The target is a methylated-DNA--[protein]-cysteine S-methyltransferase from Methanomicrobia, or possibly one domain of it. Its site combined a helix near the N-terminus with neighbouring loops, offering both charged and hydrophobic side chains.

Target sequence: MDESETFQEAVLKLVMRIPKGRVTTYGSIATEIKGSVHAARAVGQALARNPRPGVIPCHRVVRSDGDVGGYSRGIAKKIELLRAEGIEIEGRRVKNINEVLFQFSSFSSVETG

Starting antibody Fv: VH: QVQLVQSGAEVKKPGSSVKVSCKASGGSLSKSQVSWVRQAPGQGLEWMGWILSNYDQDNYAQKFQGRVIITADESSNTAYMELNSLKSEDTAVYYCAKGPEDSRKISLLELFSPFQIWGQGTMVTVSS VL: DIVLTQTPLSLPVSLGDQASISCRSSQSLLFSNGYTDLHWYLQKPGQSPKLLIYKASNRASGVPDRFSGSGSGTDFTLKISRVEAEDLGVYFCSQSFNGEKITFGAGTKLELK

Backbone model:
């Protein structure tokens, strides 16, 4: 059955919406698709199976505490890509994550519209 | 059913810019990958870049980075390619081409390929 | 960048002949899910290119059965079982992209002897 493939495509399409210079969190994606942060582990699994890293920007998905998390091409590459997009990283952690946090419309765009 | 109609031929001087339009007669260009491909007289096809405006994503061939800007206007269902600092070697036919529309049935890999529909081409001649 | 090498560059034929065109990629175009990132276009004289074959072996809508594509990984072939006058023109293979870039082969001109 392809239910996990359907979930994976939904995750990857949300990831495509994250602009350069911004990040989002595994929990934010989980909430957008399932209405609950409880799916955050499943989001991480879907991103690990991303067939086109670099084109589908899964490197822009980090943990809510700012830790960059894993990446299929390795953490050093993830940090390199994020830095090339202007995101400051200290050690393994996004510096000032709230300044670069991208929120999908279901979280905050209603307040700004 | 979708057709891409491009703006007319242009003659330009070196150092100037050109902006070619590509209007779709159906569907939504903003939901599709739109590429620009050029062909110099007697030569092969050269990809210049694409835009996926619905995702605010773009990509340009290294050769054109900094000289080409690809945009789309959803309200007019029209894509544009602007090429700056023209040289005689930029004399070519410029094509817009689009991939499939994004949908639940299309994977992200399929969004970038293949080019299903091509415009008729726009000849741009750069001469002093 | 992925380089596509077409052979031959010129293919003289008589009408009714079988024709075969090769495209070789500098790296594999096969994804783990079976997707193969190789496509064929025909450009007739004075016309824009038209899609013939996508994902190595699938005929585009309206393309006659005499066209077939095959191959996997790095070696791909386009065959025309019986060449007709409307088949004359330049054939291009193309890969969509791996990591950002779309490339084309140099083209094969199918022409009468």
């Amino acid at each position: 059955m392809d239910e996990s493939e359907t979930f994976q495509e939904a995750v990857l399409k949300l990831v495509m919406r994250i602009p350069k210079g911004r990040v989002t969190t595994y929990g934010s994606i989980a909430t957008e698709i399932k209405g609950s942060v409880h799916a955050a582990r499943a989001v991480g699994q879907a991103l690990a199976r991303n067939p086109r890293p670099g084109v589908i920007p899964c490197h822009r998905v980090v943990r809510s505490d700012g830790d960059v998390g894993g990446y299929s091409r390795g953490i050093a590459k993830k940090i390199e890509l994020l830095r090339a997009e202007g995101i400051e990283i200290e050690g393994r952690r996004v510096k000032n994550i709230n300044e670069v946090l991208f929120q999908f419309s279901s979280f905050s765009s209603v307040e700004t519209g | 059913q979708v057709q891409l109609v491009q703006s007319g031929a242009e003659v330009k001087k070196p150092g100037s810019s050109v902006k070619v339009s590509c209007k779709a007669s159906g569907g939504s260009l903003s939901k599709s990958q739109v590429s620009w491909v050029r062909q110099a007289p007697g030569q092969g096809l050269e990809w210049m870049g694409w835009i996926l405006s619905n995702y605010d994503q773009d990509n340009y061939a290294q050769k054109f980075q900094g000289r080409v800007i690809i945009t789309a206007d959803e309200s007019s269902n029209t894509a544009y390619m602007e090429l700056n600092s023209l040289k005689s070697e930029d004399t070519a036919v410029y094509y817009c081409a689009k991939g499939p529309e994004d949908s639940r049935k299309i994977s992200l890999l399929e969004l970038f390929s293949p080019f299903q529909i091509w415009g008729q081409g726009t000849m741009v001649t750069v001469s002093s | 960048d992925i380089v596509l090498t077409q052979t031959p560059l010129s293919l003289p034929v008589s009408l009714g002949d079988q024709a075969s065109i090769s495209c070789r990629s500098s790296q594999s175009l096969l994804f783990s899910n079976g997707y193969t990132d190789l496509h064929w276009y025909l450009q007739k004289p004075g016309q824009s290119p038209k899609l013939l074959i996508y994902k190595a072996s699938n005929r585009a809508s309206g393309v006659p059965d005499r066209f077939s594509g095959s191959g996997s990984g790095t070696d791909f072939t386009l065959k025309i079982s019986r060449v007709e006058a409307e088949d004359l023109g330049v054939y291009f293979c193309s890969q969509s992209f791996n990591g950002e870039k779309i490339t084309f082969g140099a083209g094969t001109k199918l022409e009468l002897k």

Numbering runs sequentially along each chain rather than following an antibody scheme. All structures were modelled, so every effect on binding is a prediction, not a measurement. The starting design served as the first parent.

The first mutant combined heavy Leu108Tyr and Phe112Met in CDR-H3. Leu108 had packed against target Leu12, Lys13, Met16 and Ile56 and hydrogen-bonded through its backbone to Glu9, while Phe112 had touched target Val55. The pair was predicted to be neutral, and the parent stayed. Tyr108 lost Glu9 and Met16 but bonded to the Lys13 backbone, and Met112 added Arg52, so gains may have offset losses.

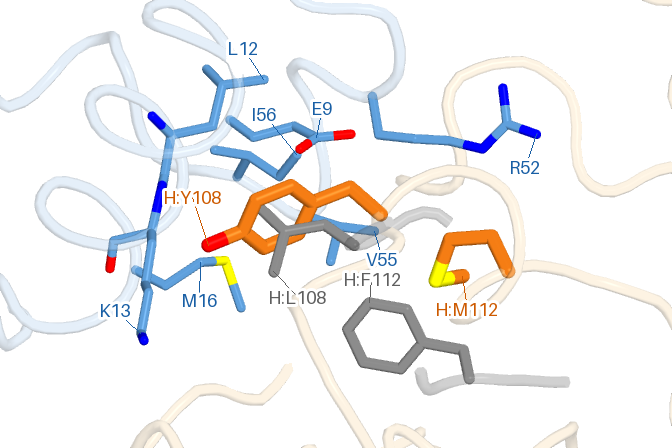
Heavy Leu108Tyr and Phe112Met with target Leu12, Lys13, Met16 and Val55; old side chains are gray, new ones orange and target residues blue. Here and below, any dashes link polar atoms that lie close in one sampled model; the text counts only contacts that most of the models share.

Heavy Tyr55Glu and Gln57Tyr altered CDR-H2, where Tyr55 had rested on target Lys13 and Met16, and Gln57 had hydrogen-bonded to the Met16 backbone. The modelled interface deteriorated sharply. No reliable pose emerged; losing either the ring or the amide could have been responsible.

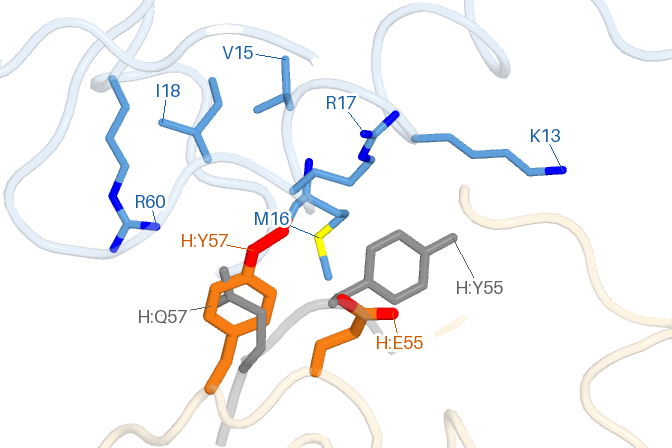
Heavy Tyr55Glu and Gln57Tyr near target Lys13, Met16 and Arg17.

Heavy Tyr55Lys replaced the same ring, alongside heavy Ser107Gln at a residue that had grazed target Glu9. This mutant was predicted to bind far more weakly and could not be placed with confidence. A lysine beside target Lys13 might be repelled, although its effect was not isolated.

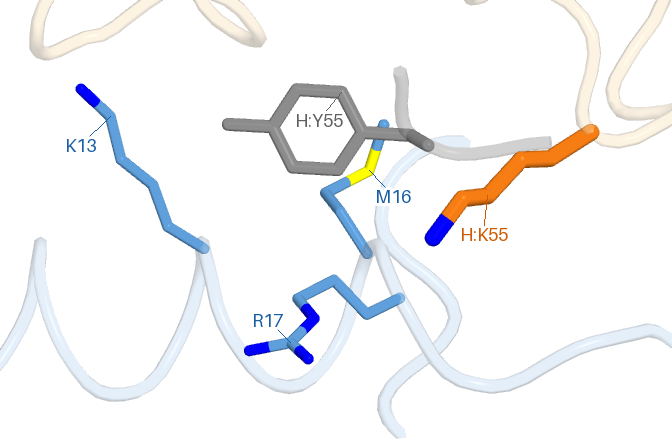
Heavy Tyr55Lys, overlaid on the parent's pose, with target Lys13, Met16 and Arg17.

Heavy Leu29Ile changed a CDR-H1 residue with no persistent target contact. It was predicted to boost binding, and the mutant became the parent. Ile29 also stayed clear of the target, but heavy Asn54 and Leu109 gained backbone hydrogen bonds to target Arg17 and Arg52, respectively. The branched side chain may have subtly repositioned the loops.

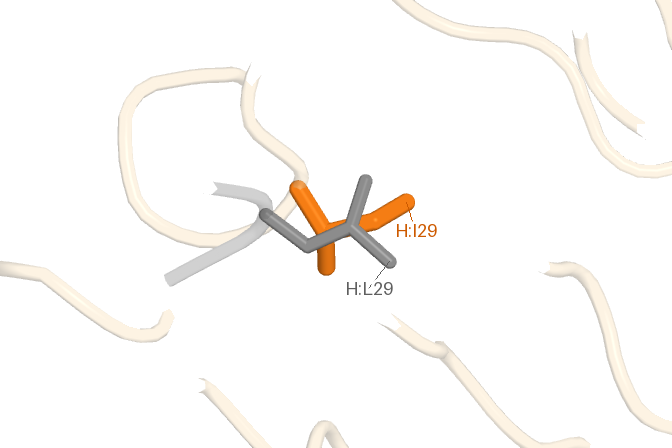
Heavy Leu29Ile, with no target residue near enough to show.

Heavy Ser107Arg came with light Gly99Ile in CDR-L3. The serine had brushed target Glu9, and the glycine Arg52 and Val55. The modelled interface improved, and both mutations were carried forward. Arg107 formed salt bridges with target Glu5 and Glu9 and touched Met1, while Ile99 packed on Val55, which heavy Phe112 released. Charge pairing, hydrophobic packing or both could explain the gain.

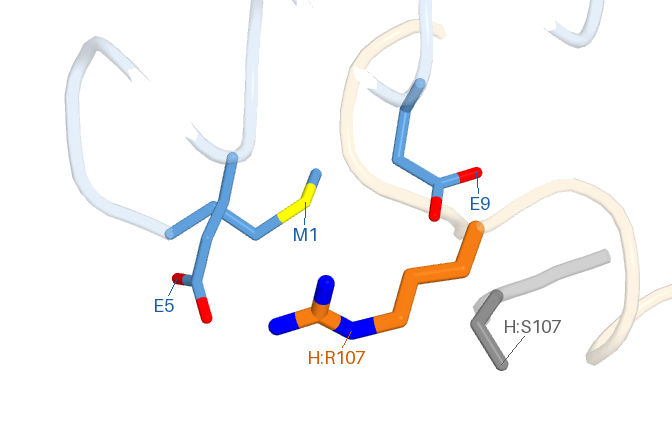
Heavy Ser107Arg with target Met1, Glu5 and Glu9.

The next mutant carried heavy Leu109Arg and light Phe97Ile. Leu109 had lain against target Pro51, Arg52 and Ile56; Phe97 had packed on Arg52 and bonded to it through its backbone. The pair was predicted to be strongly deleterious. Arg109 made no lasting contact, and Ile97 kept only the backbone bond. A positive charge probably suited this patch poorly, and the lost ring may have added to the cost.

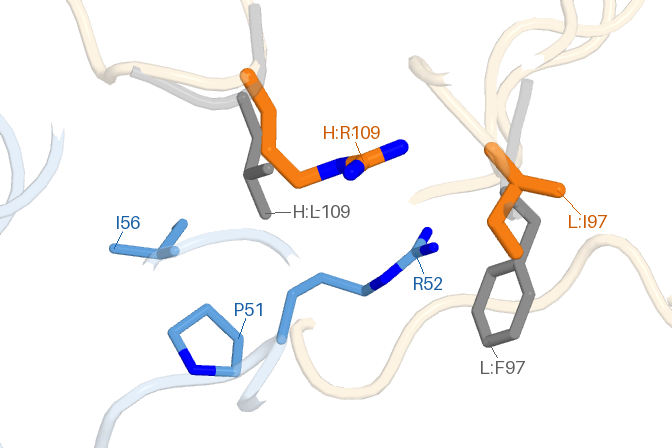
Heavy Leu109Arg and light Phe97Ile with target Pro51, Arg52 and Ile56.

Heavy Asp102Asn and Ser103Asn changed two partners of target Lys13, held by a salt bridge from Asp102 and a hydrogen bond from the Ser103 backbone. Predicted binding diminished greatly. Neither asparagine engaged the target, and heavy Arg107 lost its salt bridges. Removing the charge that paired with Lys13 may have loosened CDR-H3.

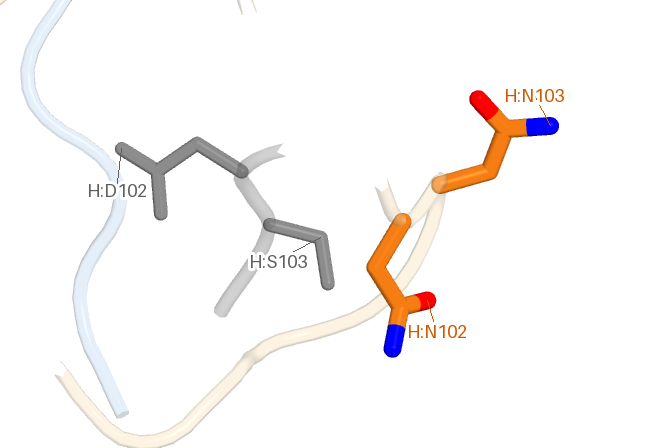
Heavy Asp102Asn and Ser103Asn, with the parent overlaid on the new pose and no target residue in range.

Heavy Tyr55Trp enlarged a ring that by now contacted target Lys13, Met16 and Arg17. The mutation was predicted to be very harmful, and the pose became uncertain. Aromatic character alone was apparently insufficient.

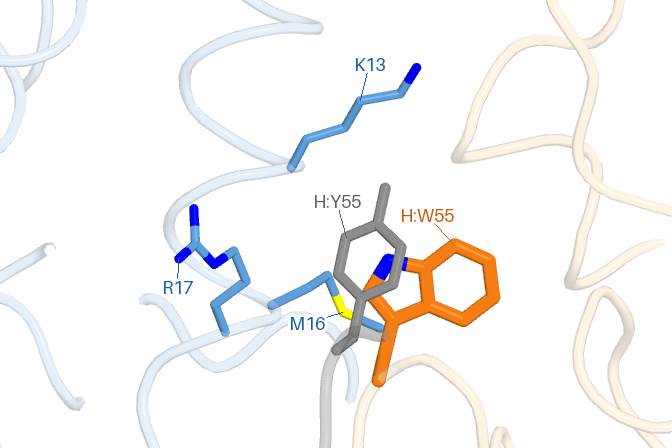
Heavy Tyr55Trp with target Lys13, Met16 and Arg17.

Heavy Tyr55Phe removed that ring's hydroxyl, while light Glu100Pro replaced a residue lying on target Val55. Here the modelled interface deteriorated severely, leaving no dependable pose. The hydroxyl may have mattered, but proline could equally have distorted CDR-L3.

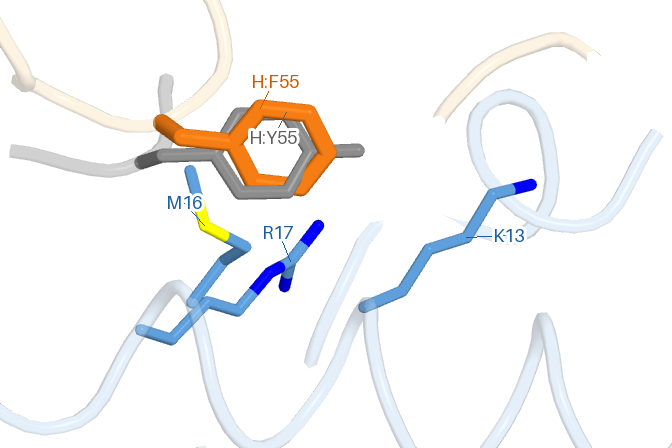
Heavy Tyr55Phe with target Lys13, Met16 and Arg17.

Heavy Asp102Glu lengthened the acid paired with target Lys13, and light Phe31Leu changed a CDR-L1 residue then lacking stable contacts. Much weaker binding was predicted. Leu31 only skimmed target Arg52. Glu102 kept the salt bridge, yet heavy Tyr55, Ser103 and Ile106 all lost Lys13, suggesting that the longer acid disturbed the arrangement around the lysine.

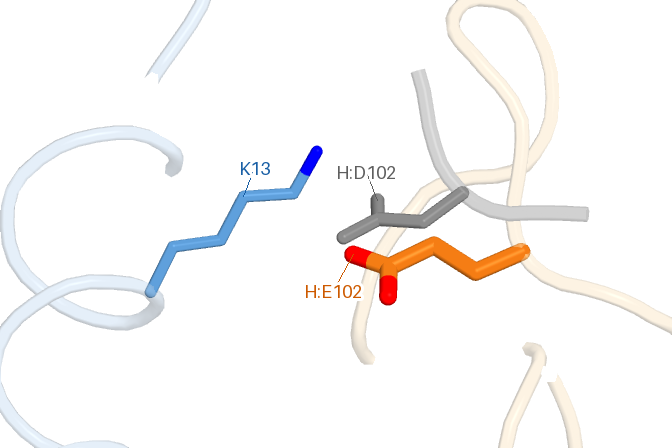
Heavy Asp102Glu with target Lys13.

Heavy Leu52Ala shortened a side chain at the edge of target Met16, and light Asn98Asp altered one with no regular contact. Together they were predicted to diminish binding greatly. Neither new residue held the target, while heavy Leu109 lost its packing on target Ile56 and light Phe97 its packing on Arg52. These indirect changes did not clearly explain so large an effect.

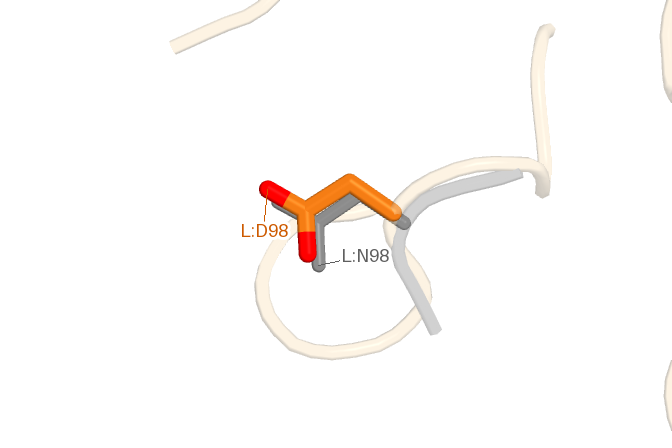
Light Asn98Asp, with the parent overlaid on the new pose and no target residue nearby.

Heavy Tyr55Leu put an aliphatic group in place of the ring against target Lys13, Met16 and Arg17. It was predicted to be highly deleterious, and no trustworthy pose was found. With tryptophan also disfavoured, tyrosine's particular shape and polarity seemed to matter more than hydrophobicity.

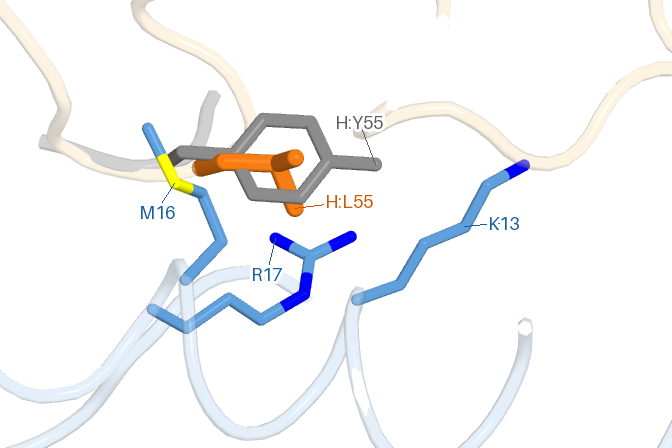
Heavy Tyr55Leu, overlaid on the parent's pose, with target Lys13, Met16 and Arg17.

Light Phe31Asp and Glu100Trp replaced, respectively, a residue without steady contacts and one touching target Val55. The mutant was predicted to bind more tightly and became the parent. The pose shifted: Asp31 touched target Pro51 and, like light Asp37, formed a salt bridge with Arg52. Trp100 covered target Met16 and Val55 and bonded to the Val55 backbone. Heavy Trp50 and Phe112 also reached Met16, while heavy Arg107 lost its salt bridges. Better burial of the hydrophobic patch plausibly contributed.

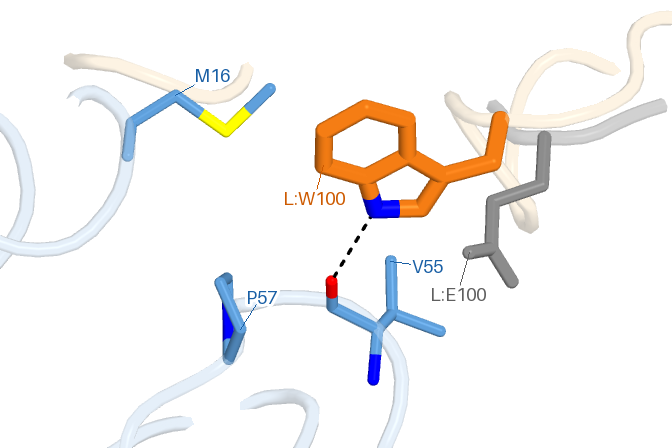
Light Glu100Trp with target Met16, Val55 and Pro57, the parent overlaid on the new pose.

Heavy Phe112Gly removed a ring from target Met16, and light Ser96Tyr enlarged a residue just reaching target Arg52. The predicted effect was very harmful, with no convincing pose. A cavity, a more flexible loop or crowding by tyrosine could each have contributed.

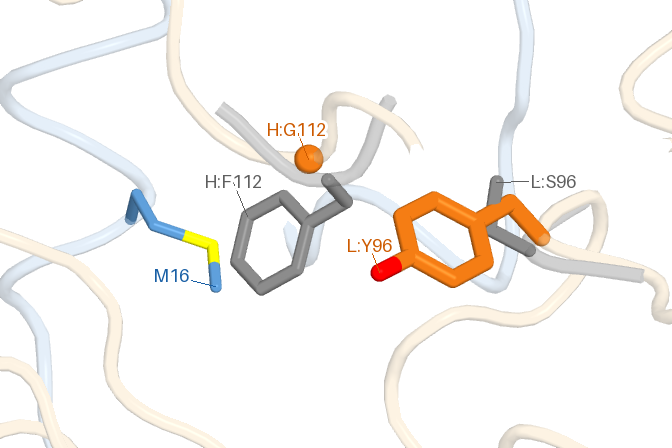
Heavy Phe112Gly and light Ser96Tyr, overlaid on the parent's pose, with target Met16.

Heavy Arg104Lys changed a residue resting on target Glu5, while light Asp31Phe reverted the acid that had contacted target Pro51 and Arg52. The combination was predicted to be harmless but no better, so the parent remained. Lys104 lost contact, Phe31 packed on Arg52, and heavy Arg107 regained its bridge to target Glu9. The Asp31 salt bridge thus seemed dispensable, hinting that light Trp100 had supplied more of the earlier gain.

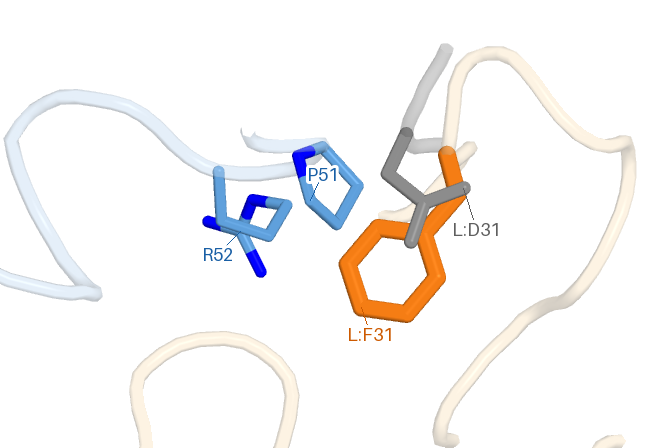
Light Asp31Phe with target Pro51 and Arg52.

Heavy Ile106Trp enlarged a residue whose backbone had hydrogen-bonded to target Lys13. Predicted binding diminished. The bond survived and heavy Arg107 recovered its bridge to target Glu9, so the contacts did not account for the decline.

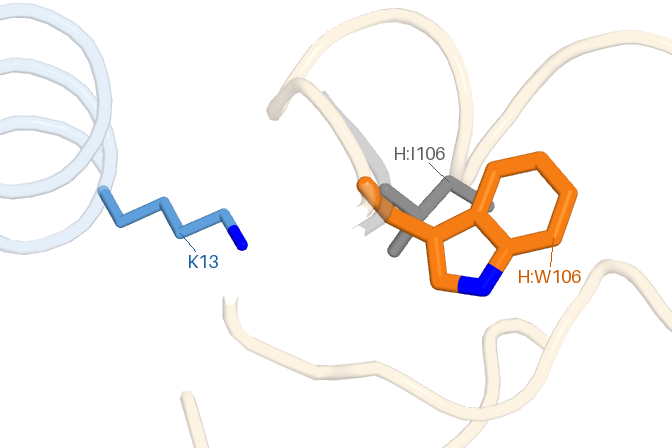
Heavy Ile106Trp with target Lys13.

Heavy Phe112Tyr added a hydroxyl to the ring packed against target Met16. The modelled interface deteriorated greatly. Tyr112 still touched Met16, but heavy Trp50 and Tyr55 no longer did, and Tyr55 also lost target Lys13. The hydroxyl probably disrupted a closely fitted hydrophobic cluster.

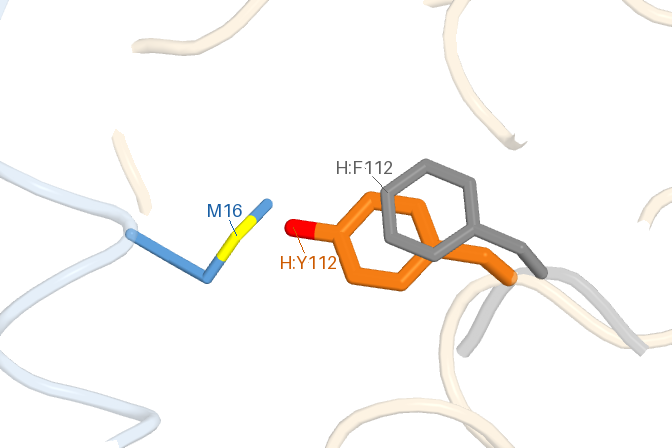
Heavy Phe112Tyr with target Met16.

The best design carried heavy Leu29Ile and Ser107Arg with light Phe31Asp, Gly99Ile and Glu100Trp. Its interface was modelled with confidence, and it was predicted to bind far more tightly than the start.

Final sequence: VH: QVQLVQSGAEVKKPGSSVKVSCKASGGSISKSQVSWVRQAPGQGLEWMGWILSNYDQDNYAQKFQGRVIITADESSNTAYMELNSLKSEDTAVYYCAKGPEDSRKIRLLELFSPFQIWGQGTMVTVSS VL: DIVLTQTPLSLPVSLGDQASISCRSSQSLLDSNGYTDLHWYLQKPGQSPKLLIYKASNRASGVPDRFSGSGSGTDFTLKISRVEAEDLGVYFCSQSFNIWKITFGAGTKLELK

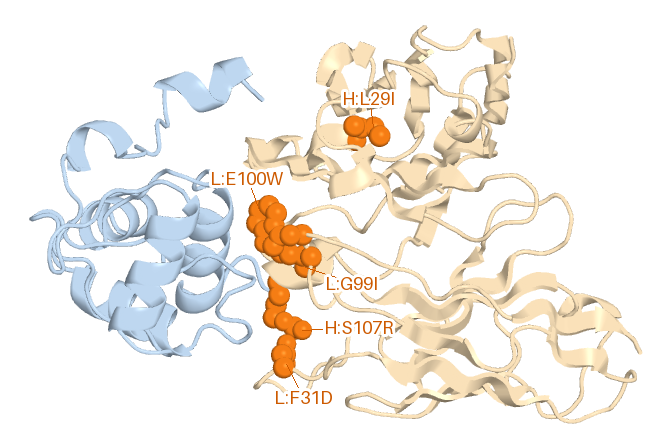
The final complex, with the target pale blue, the binder pale orange and side chains differing from the start as orange spheres.

Overall, the predictions favoured a binder that held target Lys13 precisely, using a short acid at heavy 102, the backbones of heavy 103 and 106, and tyrosine at heavy 55. They also favoured hydrophobic cover over target Met16, Val55 and Ile56, supplied by heavy Trp50, Leu108, Leu109 and Phe112 with light Ile99 and Trp100. Target Arg52 was met by light Phe97 and nearby acids, although light 31 tolerated either aspartate or phenylalanine. Heavy Ile29 appeared to help indirectly, and heavy Arg107 suited the acidic edge, though its salt bridges came and went.

The clearest things to avoid, by these predictions, were replacing heavy Tyr55, adding a hydroxyl at heavy 112 and, less severely, placing tryptophan at heavy 106. Paired mutations also argued against neutralising or lengthening heavy Asp102, putting a positive charge at heavy 109 and stripping the side chain from heavy 112.